# Design review: a minibinder for a Pyrobaculum CDC48 N-terminal subdomain protein

An arginine projects from a strand of the target, offering a positive charge beside a small nonpolar patch of proline and valine. The target is a CDC48 N-terminal subdomain domain-containing protein from Pyrobaculum, and a 94-residue minibinder meets it with helices 1 and 4.

Target sequence: MAENRDVERGRKLLIPPFLSPQQEKKEQRKGERRVKVKAAEGVEEGVAKIPTEIYEALDKPEEVEVVAPGGSSHEKRRVFKAVHDGKVPGGEIHISAEDLKALGVADGTVVTVRKR

Starting binder: SEAAYERMRREIYDALDGVQVKLNRIQLQGDMGALEPLKIGLRNVIRAVEKHLPEYAPKFRGMAEGIAAEPNPNKMAELLEDLIDGLYKVILAI

Predicted complex (target, then binder):
Amino acid sequence: MAENRDVERGRKLLIPPFLSPQQEKKEQRKGERRVKVKAAEGVEEGVAKIPTEIYEALDKPEEVEVVAPGGSSHEKRRVFKAVHDGKVPGGEIHISAEDLKALGVADGTVVTVRKR
Amino acid sequence: SEAAYERMRREIYDALDGVQVKLNRIQLQGDMGALEPLKIGLRNVIRAVEKHLPEYAPKFRGMAEGIAAEPNPNKMAELLEDLIDGLYKVILAI
């Protein structure tokens, strides 16, 4: 059995001081997701279309920050207006081709998305 | 321990990050000089998996071998995405 029904992960971090380490990690995991970024037609520049799963996991964000691989520099990070779109497949977000090029990654690259 | 979990997460994600950067150079710029560094990076990913997640190592080693053997960079990227997704889900579930 690969999955525990009480899947409790070691968690931590950044957080109200009275949360346990597990609760801190759980809150941090809810604050970001690793997803594929894809260019899609009909997406305006500055907009990221986000599927239901990710939109809810990030607590229905108004804006998201997308961090590309090697993104310790500000050049690999961009803020987008978050638009919930149930037609977007789970596990990915859709942005414009122009924004994908500006982000400097190939289509389908796994990026980090977090609520701003 | 929480410190051990975070060390595992950082080591694996940092190694994956390095592989993705190199593959993007190949895909976007035709920089085939990044191919050998990419293969070295894949070995570093698997070494980290063997260290921290030994029960999963045979699966991810097989995937990494498939990635390294793929001559088409776009197909190599698809296989890498599968490896990254698999590792992410395992790490998240822990």

All structures and outcomes here come from computed predictions, and none is measured. Each candidate makes one change to the parent, the best binder design up to that point.

## 1. Q20V

The Q20V candidate's predicted engagement with the target fades sharply. In the parent, Q20 on helix 1 rests against target P69 and hydrogen-bonds to the backbone of target V110. Valine is shorter and has no amide, but this candidate cannot be placed reliably, so its contacts are unknown.

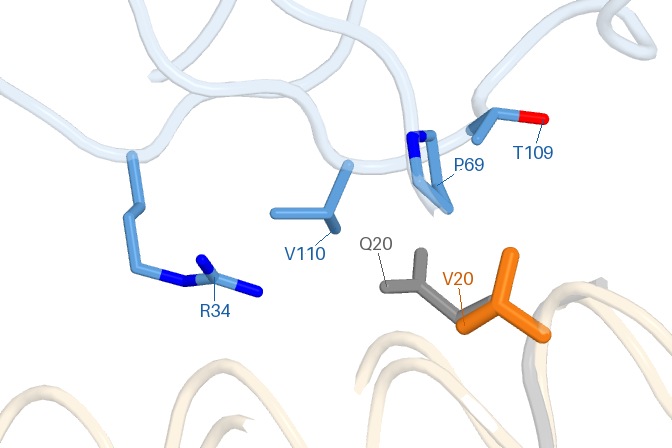
Q20V laid onto the parent's pose near target R34, P69, T109 and V110, with the old side chain gray, the new one orange and target residues blue. Here and below, any dashes link polar atoms that lie close in one sampled model; the text follows the consensus of the predictions, so the two can differ.

## 2. D17P

D17P is flagged as probably far looser than the parent. D17 on helix 1 touches target P69 and hydrogen-bonds to the backbone of target G70. No dependable binding arrangement emerges with proline, which plausibly distorts the helix as well as removing the polar group.

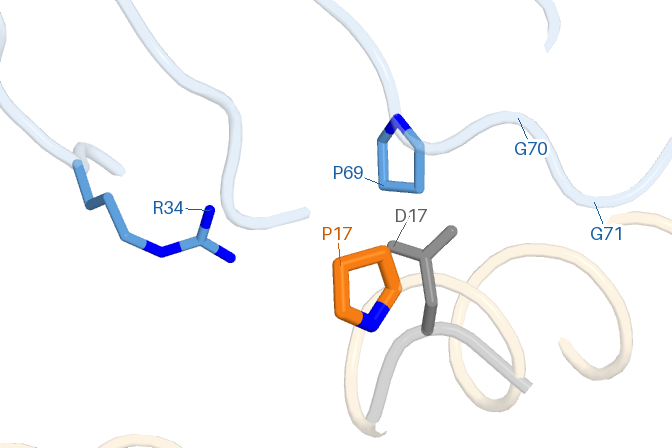
D17P beside target R34, P69, G70 and G71.

## 3. I84D

According to the prediction, the I84D candidate binds far better than the parent. I84 on helix 4 touches only target V110. Aspartate keeps that contact and adds salt bridges to target R9 and R34, so charge pairing may explain the gain in this parent. The binder also shifts: its Q20 reaches target V110, and its Y88 loses a hydrogen bond to the target's R34 backbone. I84D is carried forward.

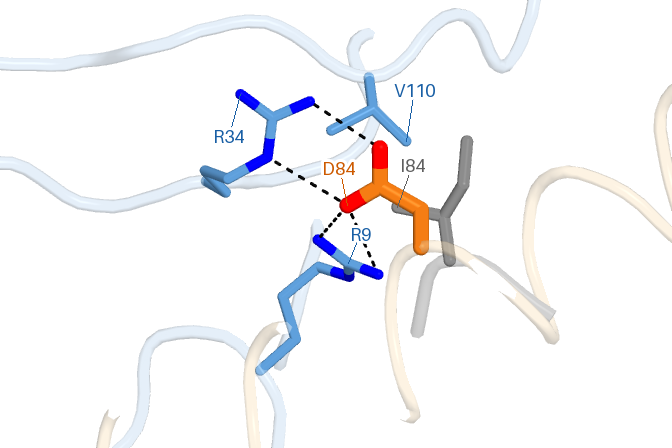
I84D with target R9, R34 and V110.

## 4. D17N

If D17N is applied, binding is expected to stay flat. Binder D17 now forms a salt bridge with target R34. Asparagine substitutes a hydrogen bond and still touches target P69, suggesting that a neutral polar group of the same size suffices. The parent keeps D17.

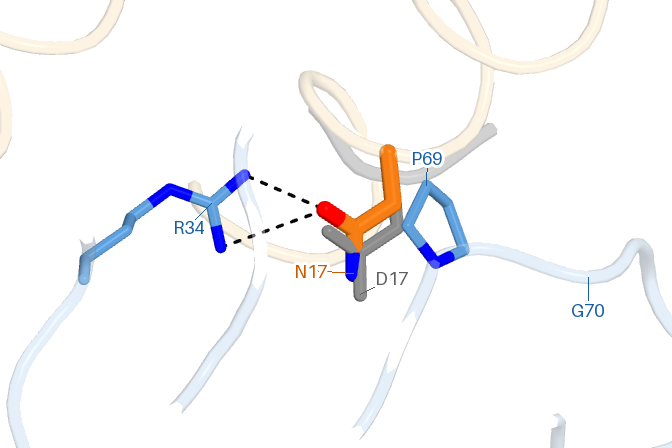
D17N near target R34, P69 and G70.

## 5. D17E

For D17E, the computed effect on binding is strongly unfavorable. Glutamate retains both the salt bridge to target R34 and the contact with target P69. Binder Q20 moves from target V110 toward T109, and binder Y5 gains target K26. The extra length may disturb its neighbors, though the contacts do not clearly explain so large a loss.

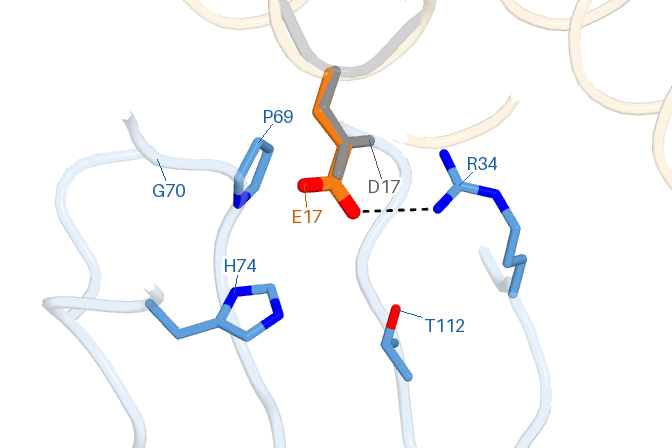
D17E among target R34, P69, G70, H74 and T112.

## 6. Q20V

Once Q20V is introduced into the parent carrying D84, it becomes a much weaker binder in the model. Valine touches target P69 but loses glutamine's packing and backbone hydrogen bond at target V110, and binder Y88 leaves target R34. A short, branched side chain probably cannot span the patch.

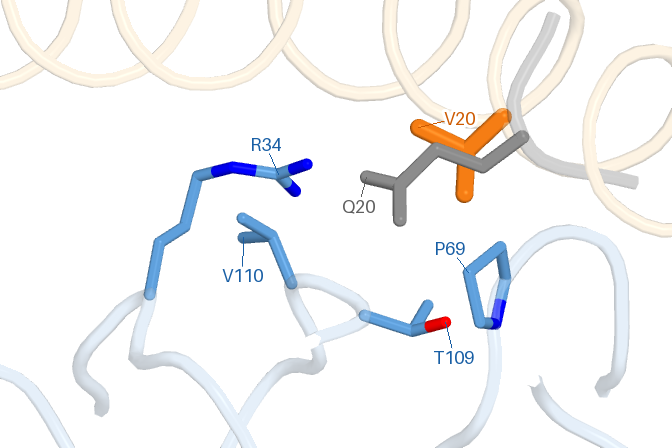
Q20V with target R34, P69, T109 and V110.

## 7. E2Q

The E2Q candidate's modelled engagement remains steady. E2, at the start of helix 1, forms a salt bridge with target R29, whereas glutamine finds no lasting partner. This peripheral pair appears to contribute little, and the parent stands.

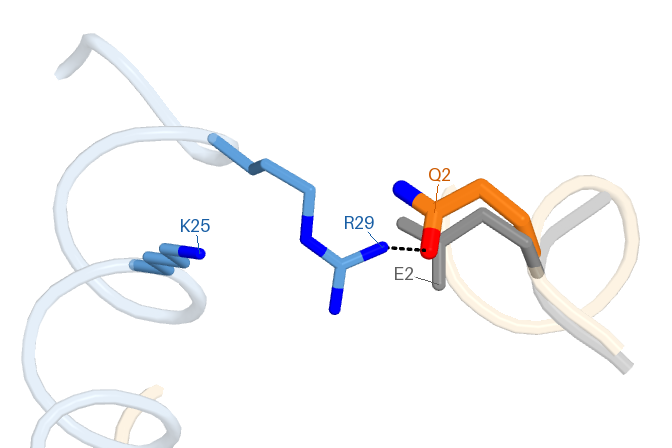
E2Q near target K25 and R29.

## 8. E81F

The prediction flags E81F as tighter than the parent. E81 on helix 4 forms a salt bridge with target K36. Phenylalanine still lies against that lysine and also reaches target V110. Covering nonpolar surface seems to outweigh losing this bridge and, as the binder shifts, the one from its E2 to target R29. E81F joins I84D in the parent.

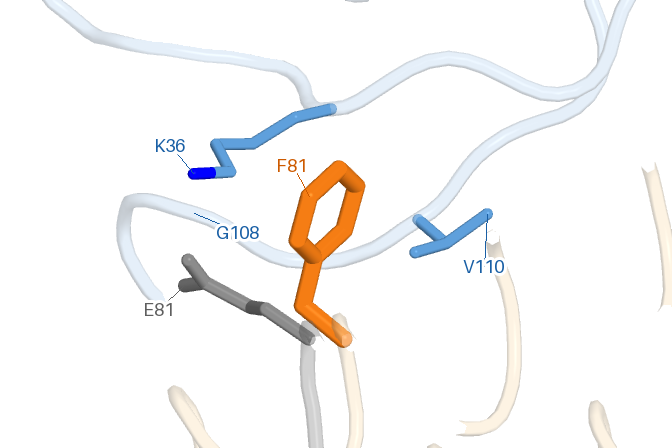
E81F beside target K36, G108 and V110.

## 9. Q20L

By the prediction, the Q20L candidate binds no differently from the parent. In this parent, binder Q20 touches target P69 and V110 without the backbone hydrogen bond, and leucine reaches both. Set against valine, this suggests that reach matters more than polarity. Q20 stays.

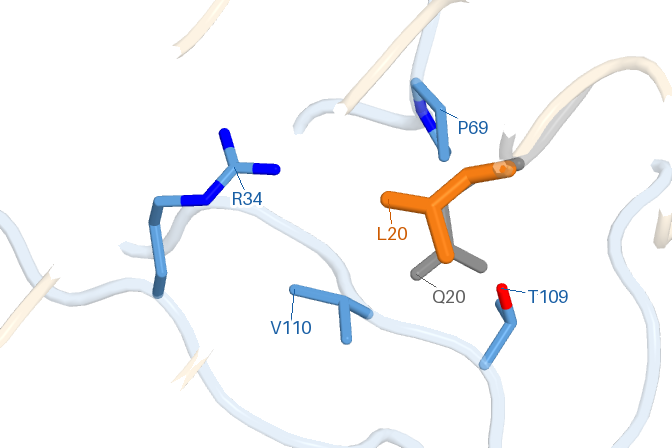
Q20L among target R34, P69, T109 and V110.

## 10. N24I

With N24I applied, predicted binding stays level. N24 on helix 1 touches target V105 and hydrogen-bonds to target T109 and the A106 backbone. Isoleucine instead nestles against target P69, V105 and T109, so packing may compensate for the lost bonds. The change is not kept.

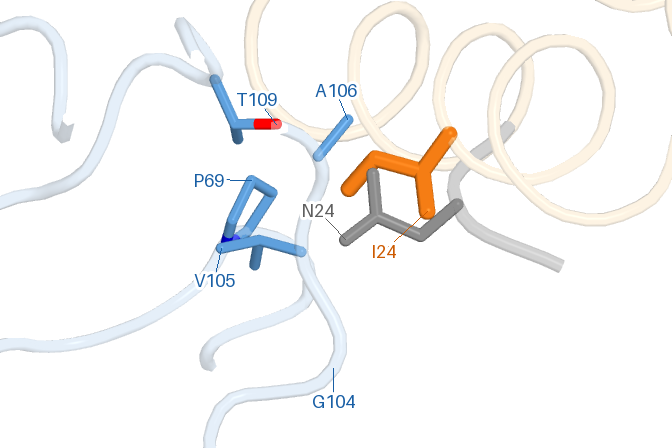
N24I with target P69, V105, A106 and T109.

## 11. D84A

The modelled effect of D84A on binding is strongly unfavorable. Alanine gives up the salt bridge to target R34 and only grazes target V110. It probably fails to replace either aspartate's charge or its bulk.

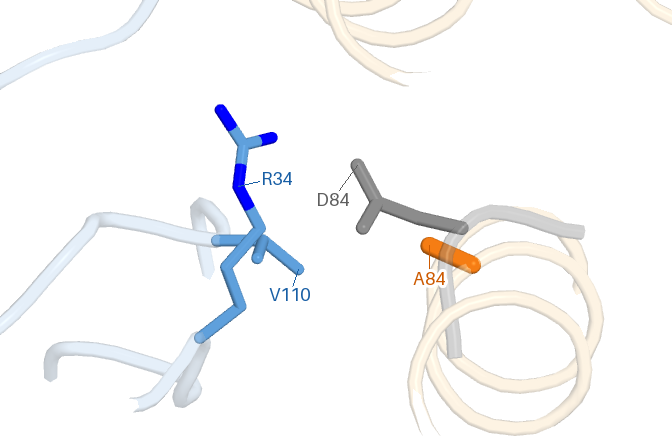
D84A beside target R34 and V110.

## 12. L28F

Once L28F is introduced, the binder is predicted to become much weaker. L28 on helix 1 sits against target V105 and A106, while phenylalanine holds no consistent contact. The ring may be too bulky for this loop. The binder resettles, and new hydrogen bonds from its Y5 and Y88 apparently do not compensate.

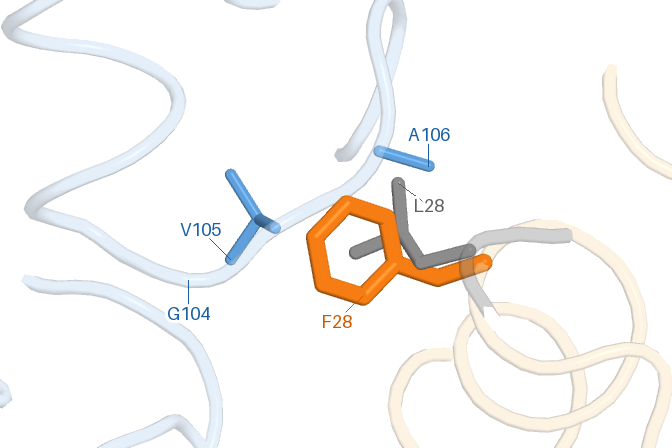
L28F near target G104, V105 and A106.

## 13. I94S

The I94S candidate's engagement is expected to hold steady. The binder's terminal I94 only brushes target Q23 and K26, while serine hydrogen-bonds to that lysine through its own backbone. Binder Y88 meanwhile exchanges target R33 and R34 for E27, so gains and losses may cancel. I94 remains.

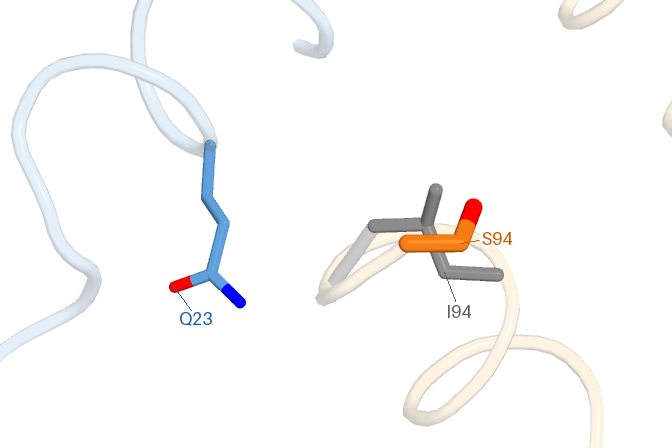
I94S with target Q23.

## 14. L92Y

L92Y registers in the model as probably indistinguishable from the parent. L92, late in helix 4, touches target E27. Tyrosine instead lies against target K30 and hydrogen-bonds to it through the binder backbone. This looks like an even exchange at the rim, and it is not adopted.

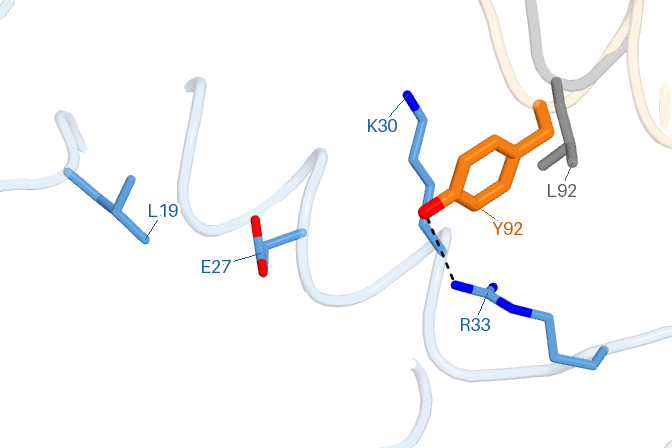
L92Y among target L19, E27, K30 and R33.

## 15. D84W

According to the prediction, the D84W candidate binds far worse than the parent. Tryptophan contacts target R34 and V110 but forms no salt bridge, and binder Y88 loses its hold on target R33. The large ring plausibly forces helix 4 into a poorer position.

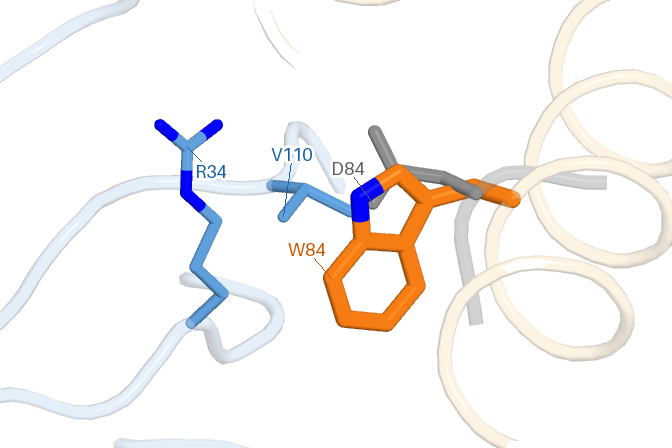
D84W next to target R34 and V110.

## 16. Y88Q

If Y88Q is applied, binding is predicted to go up. Y88 on helix 4 hydrogen-bonds to target R33 and leans on both R33 and R34. Glutamine stays against target R34 and hydrogen-bonds to its backbone, a natural partner for an amide.

Elsewhere, binder Q20 regains its bond to the target's V110 backbone, binder Y5 bonds to target R29, and binder F81 reaches target G91. The slimmer side chain may let both helices seat better. Y88Q is carried forward.

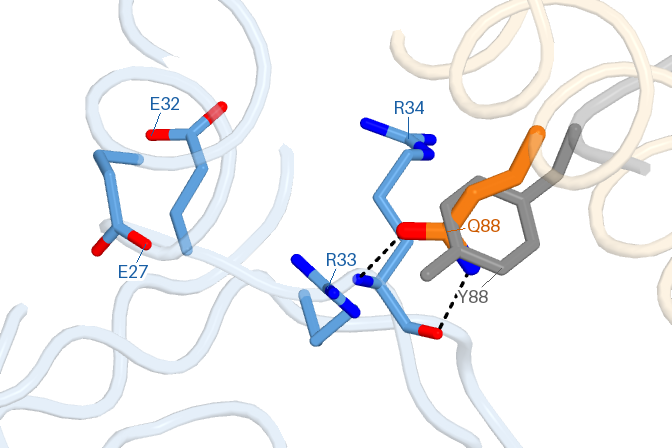
Y88Q with target E27, E32, R33 and R34.

## 17. D84I

For D84I, the computed effect on binding is neutral. Isoleucine keeps the contact with target V110, but binder positions 84 and 17 both lose their salt bridges to target R34, and the binder's own R9 comes close to that like charge.

The contacts do not explain why undoing the large I84D gain costs so little. Perhaps binder F81 and Q88 now support helix 4 well enough that medium-sized packing suffices. The parent keeps D84.

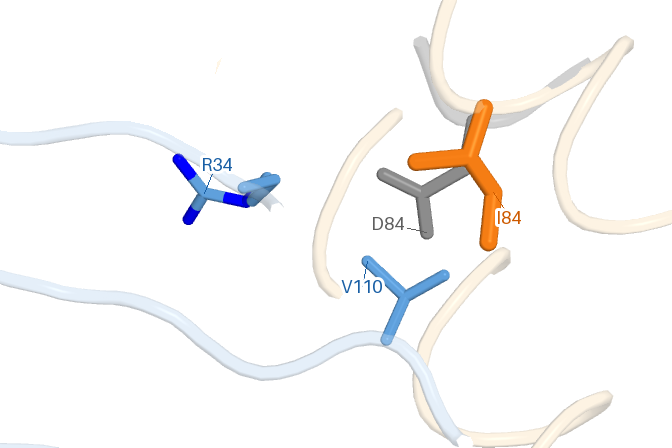
D84I beside target R34 and V110.

## 18. Y5D

With Y5D introduced, the modelled binder is neither tighter nor weaker. Y5 on helix 1 lies along target R29 and hydrogen-bonds to it. Aspartate substitutes a salt bridge, while binder I94 loses its backbone bond to the same arginine. Either pairing seems adequate, and Y5 stays.

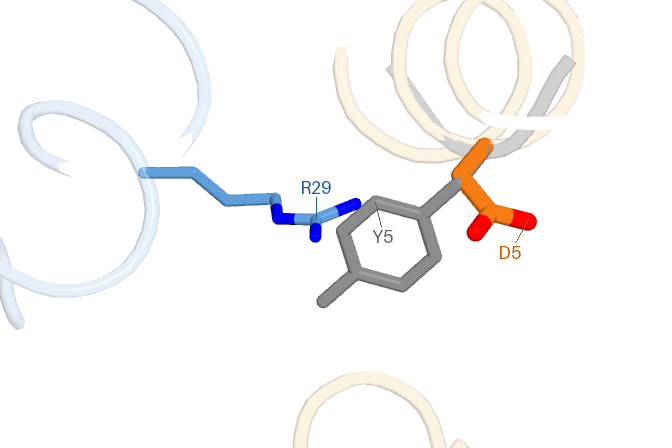
Y5D near target R29, with the parent laid onto the candidate's pose.

## 19. R9K

The R9K candidate's predicted engagement remains steady. Binder R9 on helix 1 forms a salt bridge with target E32, whereas lysine only skims target Q28 and E32. That bridge appears dispensable, and the parent is unchanged.

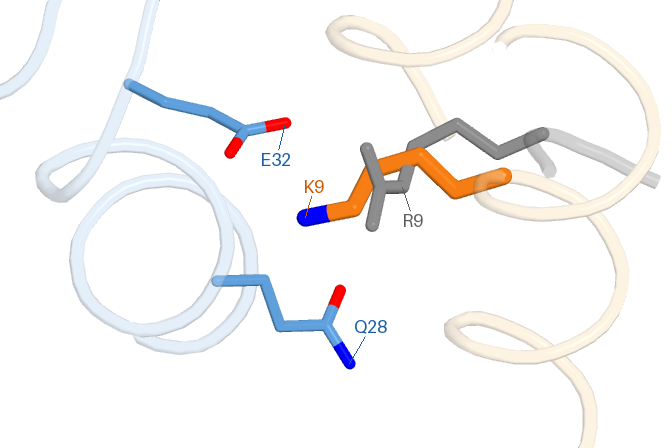
Binder R9K with target Q28 and E32.

## What the predictions favor

The best design carries E81F, I84D and Y88Q. Its interface is modelled with confidence, and it is predicted to bind far better than the start.

Final binder: SEAAYERMRREIYDALDGVQVKLNRIQLQGDMGALEPLKIGLRNVIRAVEKHLPEYAPKFRGMAEGIAAEPNPNKMAELLFDLDDGLQKVILAI

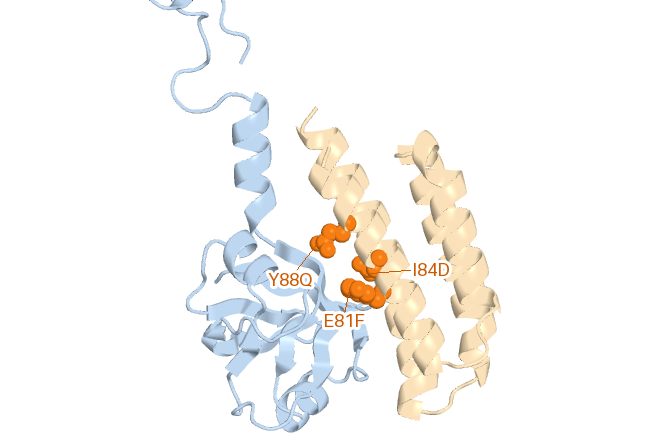
The final complex, with the target pale blue, the binder pale orange and side chains that differ from the start as orange spheres.

On binder helix 4, the predictions favor phenylalanine at 81 over target K36 and V110, aspartate at 84 beside target R34, and glutamine at 88 against that arginine's backbone. Isoleucine matches aspartate at 84 once F81 and Q88 are present, but ranks far below it in the starting design.

On binder helix 1, they favor a short polar residue at 17, either aspartate or asparagine. Position 20 does best with glutamine or leucine, long enough to reach both target P69 and V110. Position 24 accepts asparagine or isoleucine, and leucine at 28 suits target V105 and A106. The changes tried at the binder's outlying positions 2, 5, 9, 92 and 94 make little predicted difference.

The predictions argue against proline or glutamate at 17, valine at 20, phenylalanine at 28, and alanine or tryptophan at 84. At the center of this site, side-chain size and shape appear to matter at least as much as charge.